Interviewer: The target is coatomer subunit zeta from Aphanomyces.

Target sequence: MLHSAVVTTDKANVLLARYFLPLTTESKRIFEQALFKAVTWSALASVTDDAADAHLVVCDGQFVVYRKFGDLVWFLAGSGEYDELICHDTLTTLLSVSAVHMEKKYTEASFLANHSKILVSLDEMVFQGHLDNNDVQSILQMTKLKAYPPKA

Starting minibinder: SPRRVAELTVEEDAQDGTLRASLRPDPDAPPIPIPQGRVPPAAWSGLPLALARRAIEALGVDEVRVRVRRRDRDGRVRVATLRVERQ

Designer: Every structure and binding outcome here is predicted rather than measured.

Interviewer: What does V79T/R83K do in the binder's fourth strand?

Designer: It ranks higher and becomes the best design so far. K83 keeps arginine's backbone hydrogen bonds to target A54 and L56 and adds a salt bridge to target D53. T79, like the valine, only grazes the target. Either substitution could be responsible.

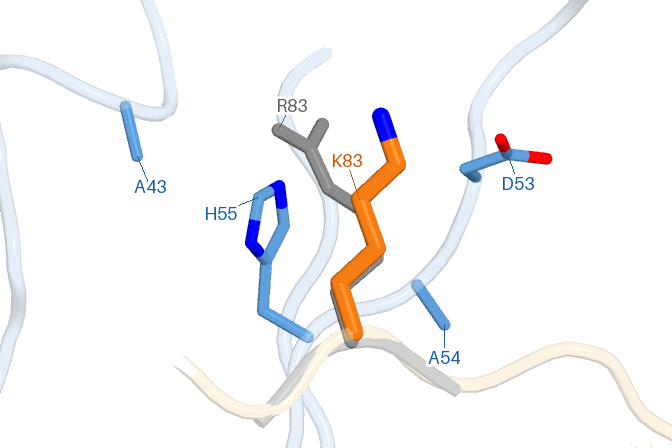
R83K beside target A43, D53, A54 and H55, with the old side chain gray, the new orange and target residues blue. In every panel, a dashed line is a polar contact in that particular model; the discussion ignores those that don't recur across predictions.

Interviewer: And S45V/T81Y on top of that?

Designer: Predicted binding is far weaker. Binder loop residue S45 hydrogen-bonds to the backbone of target G80, whereas valine, lacking a hydroxyl, rests against target F63 and D83. That loss may outweigh Y81's new contacts with target D53 and A54.

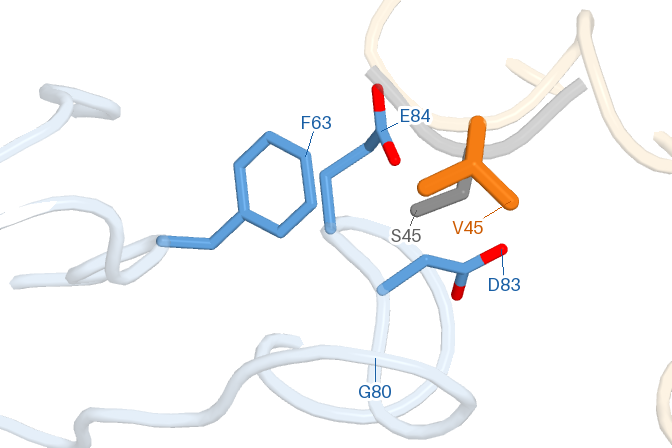
S45V near target F63, G80, D83 and E84.

Interviewer: What about R3T/R86E?

Designer: It ranks about the same and is not kept. Both binder positions lie in loops with little or no target contact, which probably explains the tolerance.

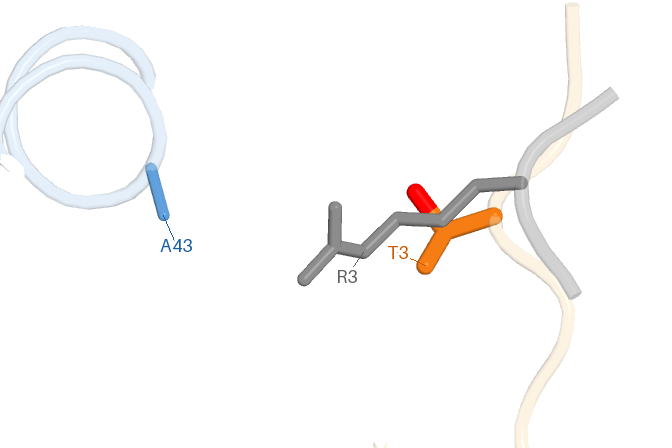
R3T near target A43.

Interviewer: How does A80S/R86K fare?

Designer: It ranks lower. On the fourth strand, A80 lies against target H88; serine hydrogen-bonds to it instead and touches target L85. K86 only brushes target T40, while binder L49 loses contacts with target F63 and E84.

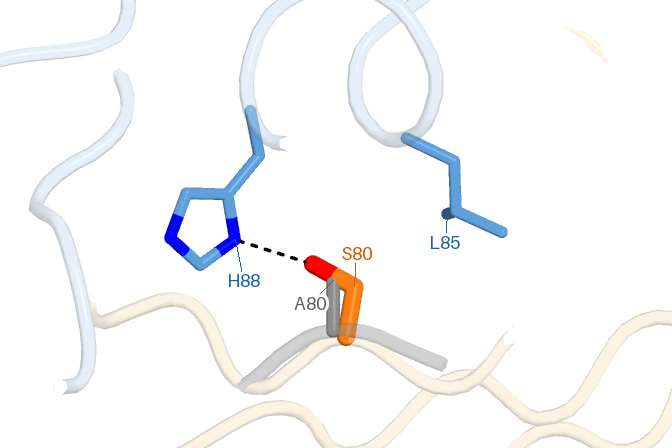
A80S beside target L85 and H88.

Interviewer: And the same serine in T79S/A80S?

Designer: This is also expected to be a weaker binder. Binder position 79 stays marginal, and S80 again trades packing for a hydrogen bond to target H88. The repeat suggests that a polar group suits this spot poorly, though neither variant isolates it.

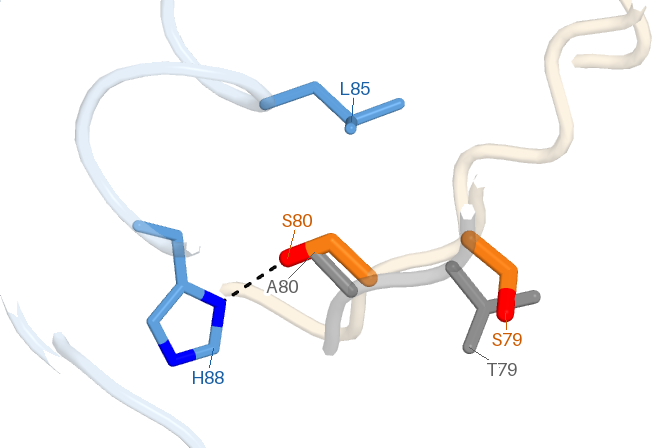
T79S/A80S beside target L85 and H88.

Interviewer: What happens with R70F/K83N?

Designer: It ranks far lower, and the binder cannot be placed reliably. R70, on the third strand, had formed a salt bridge with target D83, and K83 another with target D53. Removing both positive charges plausibly spoils the match to this acidic surface.

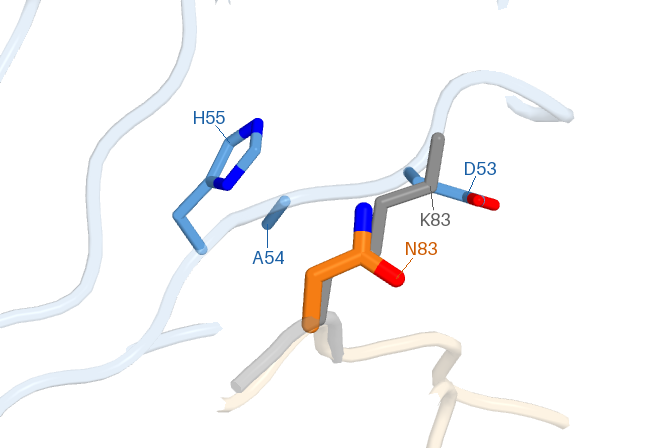
K83N near target D53, A54 and H55.

Interviewer: And T81L/K83Q?

Designer: Predicted binding is weaker. Q83 retains the backbone pairing but loses the salt bridge to target D53. L81 gains packing on that aspartate and a backbone bond to target A54, so added contacts do not guarantee improvement.

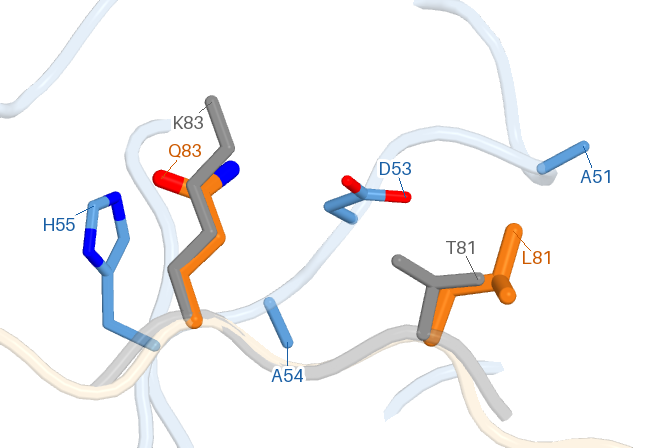
T81L/K83Q near target A51, D53, A54 and H55.

Interviewer: What about V66L/D72E, in the third strand?

Designer: It ranks higher, and both substitutions carry forward. The longer L66 just reaches target L56, where valine made no lasting contact, and binder L82 gains packing against target A54. E72, like the aspartate, stays off the target. Better hydrophobic filling is a possible reason.

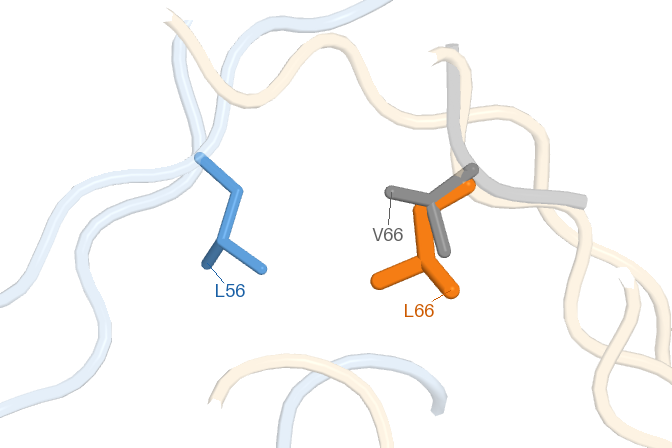
V66L near target L56.

Interviewer: How does R76E/A80I compare with that design?

Designer: It is expected to be a much weaker binder. Binder position 76 stays out of contact. I80 touches target L85 as well as H88, but binder S45 and L49 lose their hydrogen bonds to the target. The extra bulk may shift how the binder sits.

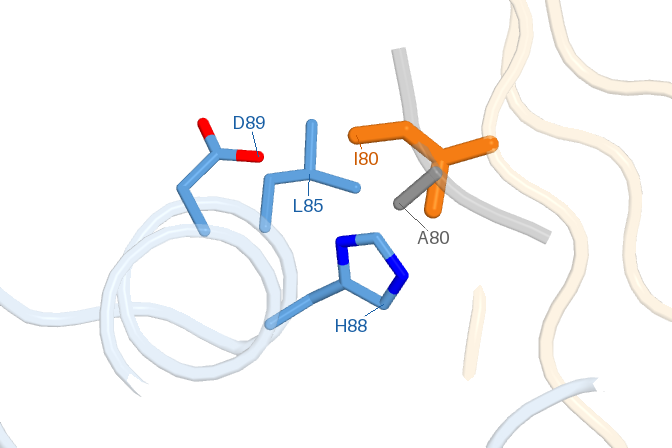
A80I beside target L85, H88 and D89.

Interviewer: And R70D/R78F?

Designer: It ranks far lower, with no dependable bound arrangement. The two arginines had paired with target D83 and D89. Both bridges are removed, and the new aspartate probably repels the acidic patch.

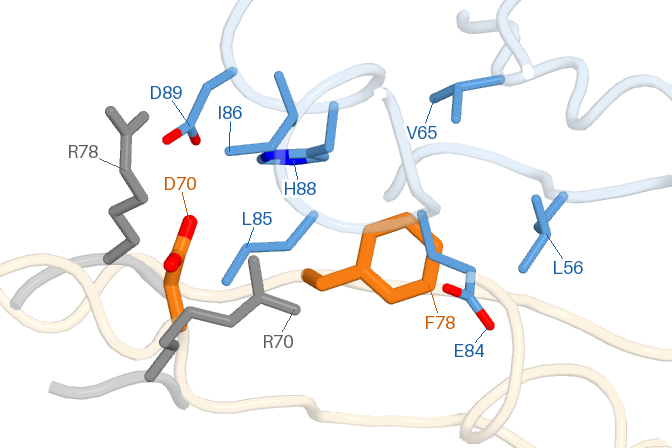
R70D/R78F laid onto the earlier design's pose, near target E84, L85, I86 and D89.

Interviewer: What does R70D/T81W give?

Designer: Much weaker predicted binding. D70 still touches target L85 but cannot bridge to target D83. W81 gains contacts with target D53 and A54. The charge reversal is a likely cause, though tryptophan may contribute.

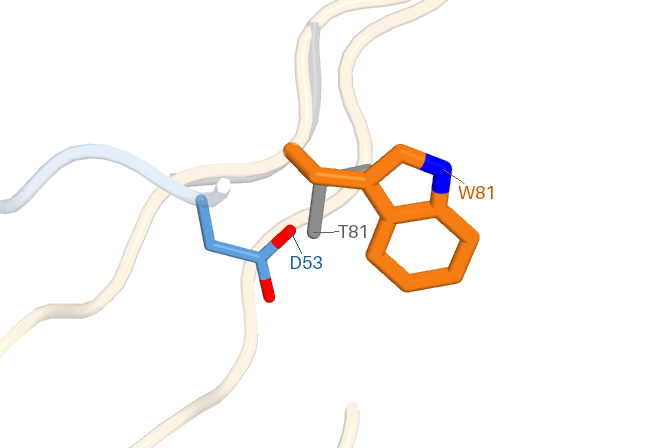
T81W beside target D53.

Interviewer: And S45E/T79W?

Designer: This variant ranks far lower. E45 touches target G80 without serine's hydrogen bond, and neighboring binder G46 loses its backbone bond to target E84. W79 still only skims the target, so a disturbed loop seems the likelier explanation.

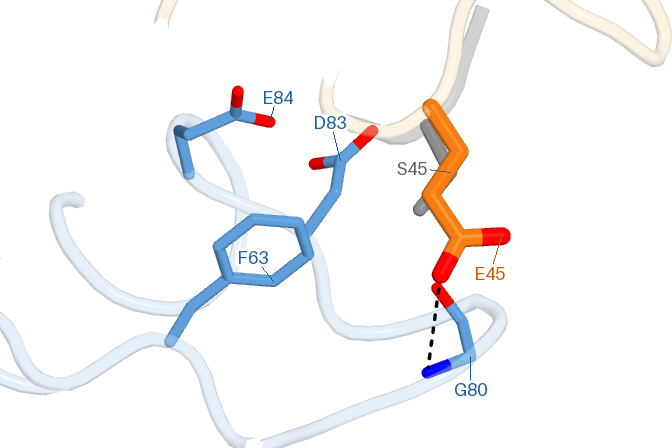
S45E near target F63, G80, D83 and E84.

Interviewer: What about R78Q/E85I, on the fourth strand?

Designer: Predicted binding is essentially unchanged, so the best design so far stands. Q78 replaces the salt bridge to target D89 with a hydrogen bond, which may suffice. I85 packs against target T40 instead of hydrogen-bonding to it.

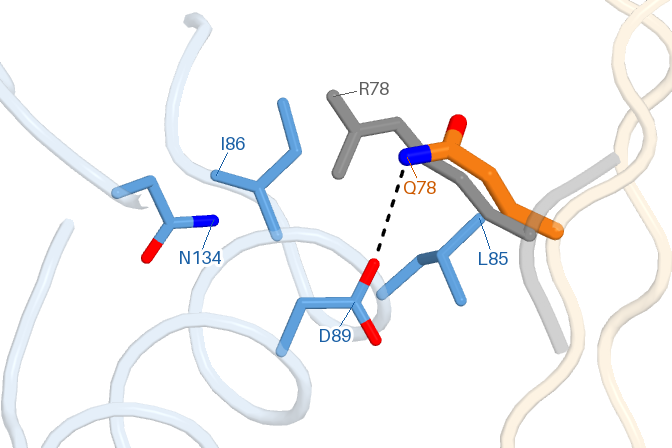
R78Q near target L85, I86, D89 and N134.

Interviewer: How does L66D/R76K do?

Designer: It ranks far lower, and its placement is uncertain. R76K is a conservative substitution away from the target. L66D puts a charge where leucine approached target L56, which might disrupt the hydrophobic interface or the binder's own fold.

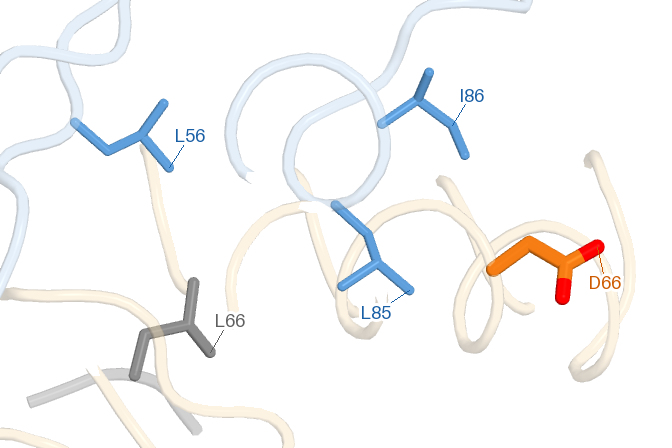
L66D laid onto the earlier design's pose, near target L56, L85 and I86.

Interviewer: And R53K/E85D?

Designer: It ranks about level and is not kept. In the binder's helix, K53 grazes target V58 as arginine did. Binder D85 hydrogen-bonds to target H55 rather than T40, apparently an even trade.

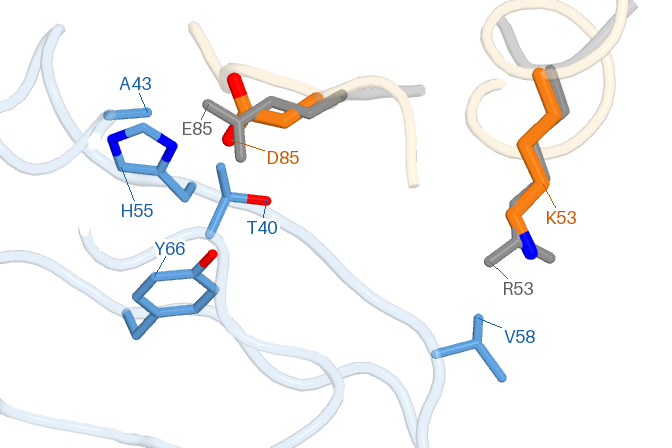
R53K/E85D near target T40, H55 and V58.

Interviewer: What comes of G46A/R78I?

Designer: Predicted binding is far weaker. A46 loses glycine's backbone bond to target E84, and the hydrogen bonds from binder S45 and L49 go too. Glycine may permit a loop shape that other residues resist. Meanwhile I78 offers target D89 no polar partner.

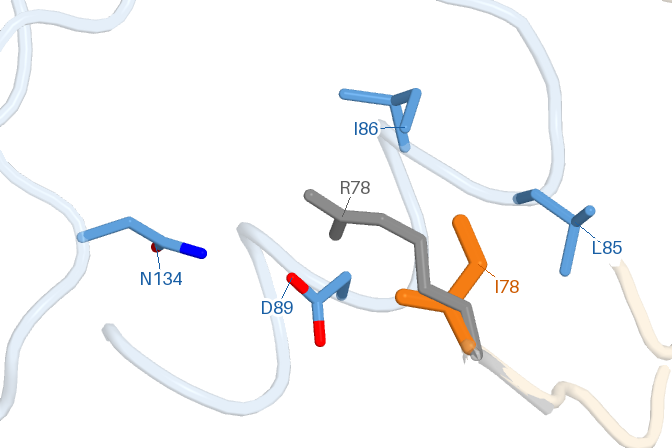
R78I near target L85, I86, D89 and N134.

Interviewer: And G46H/T81E?

Designer: It ranks lower. H46 leans on target F63, but the same hydrogen bonds around the loop disappear, consistent with a need for glycine. Binder E81 hardly reaches the target, much like the threonine.

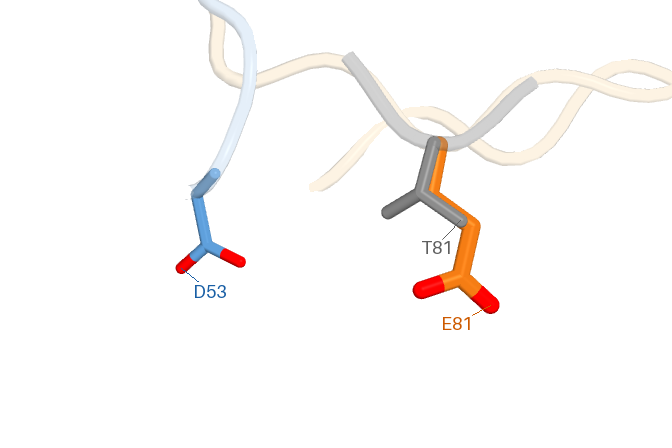
T81E near target D53.

Interviewer: What about R53M/L82F?

Designer: Predicted binding holds steady, and neither substitution is kept. F82 occupies leucine's site among target A54, L56, V65, E84 and H88, and M53 now rests on target V58. Binder L49, R78 and V84 each lose some packing, perhaps offsetting any gain.

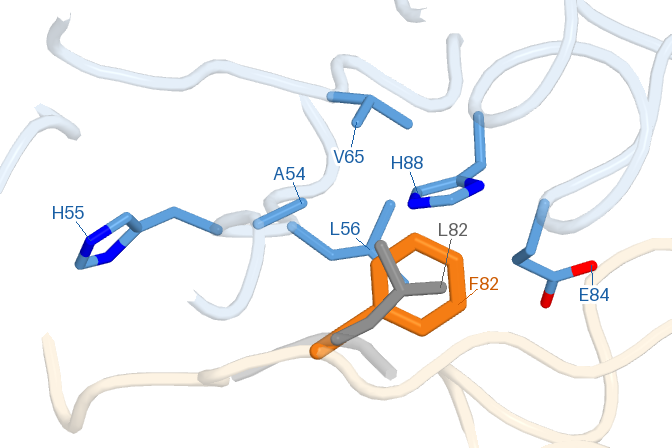
L82F among target A54, H55, L56, V65, E84 and H88.

Interviewer: And R67I/K83R?

Designer: It ranks higher and is kept. On the third strand, neither R67 nor I67 holds a target contact, and R83 makes the same contacts as the lysine, which in the best design so far no longer bridges to target D53. Binder R65 gains a salt bridge to that aspartate, while A80 and T81 gain packing. The benefit may therefore be indirect.

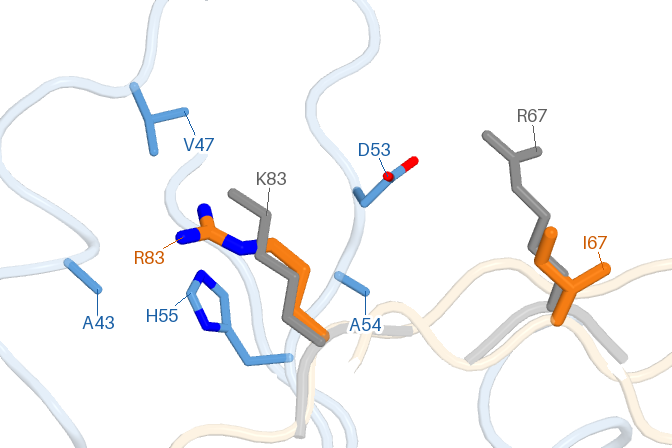
R67I/K83R with target A43, V47, D53, A54 and H55.

Interviewer: Which design is best overall?

Designer: The one carrying V66L/R67I/D72E/V79T, with position 83 back to arginine. It ranks far higher than the start, and its interface is confidently predicted.

Final sequence: SPRRVAELTVEEDAQDGTLRASLRPDPDAPPIPIPQGRVPPAAWSGLPLALARRAIEALGVDEVRLIVRRRERDGRVRTATLRVERQ

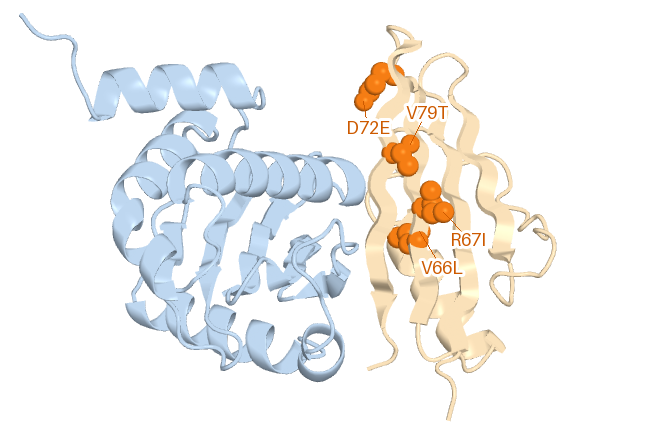
The final complex, with the target pale blue, the binder pale orange and side chains that differ from the start as orange spheres.

Interviewer: What does this target want from a binder?

Designer: The predictions favor a strand that pairs, through the backbone of binder position 83, with target A54 and L56. Hydrophobic side chains sit alongside: leucine or phenylalanine at binder 82, V84 against target L56, and L49 against target L56, V58 and F63.

They also favor partners for the target's acids: binder R70 for target D83, arginine or a hydrogen-bonding glutamine at binder 78 for target D89, and binder R65 plus arginine or lysine at 83 near target D53. The binder's loop does best with S45 and G46, which hydrogen-bond to target G80 and E84, and binder position 80 with a small nonpolar alanine.

Because substitutions come in pairs, these preferences are inferences. On the binder, the predictions argue against an acid at 66 or 70, a purely hydrophobic residue at 78, polarity or bulk at 80, and replacing S45, G46 or T81. Positions 3, 53 and 85 appear more forgiving.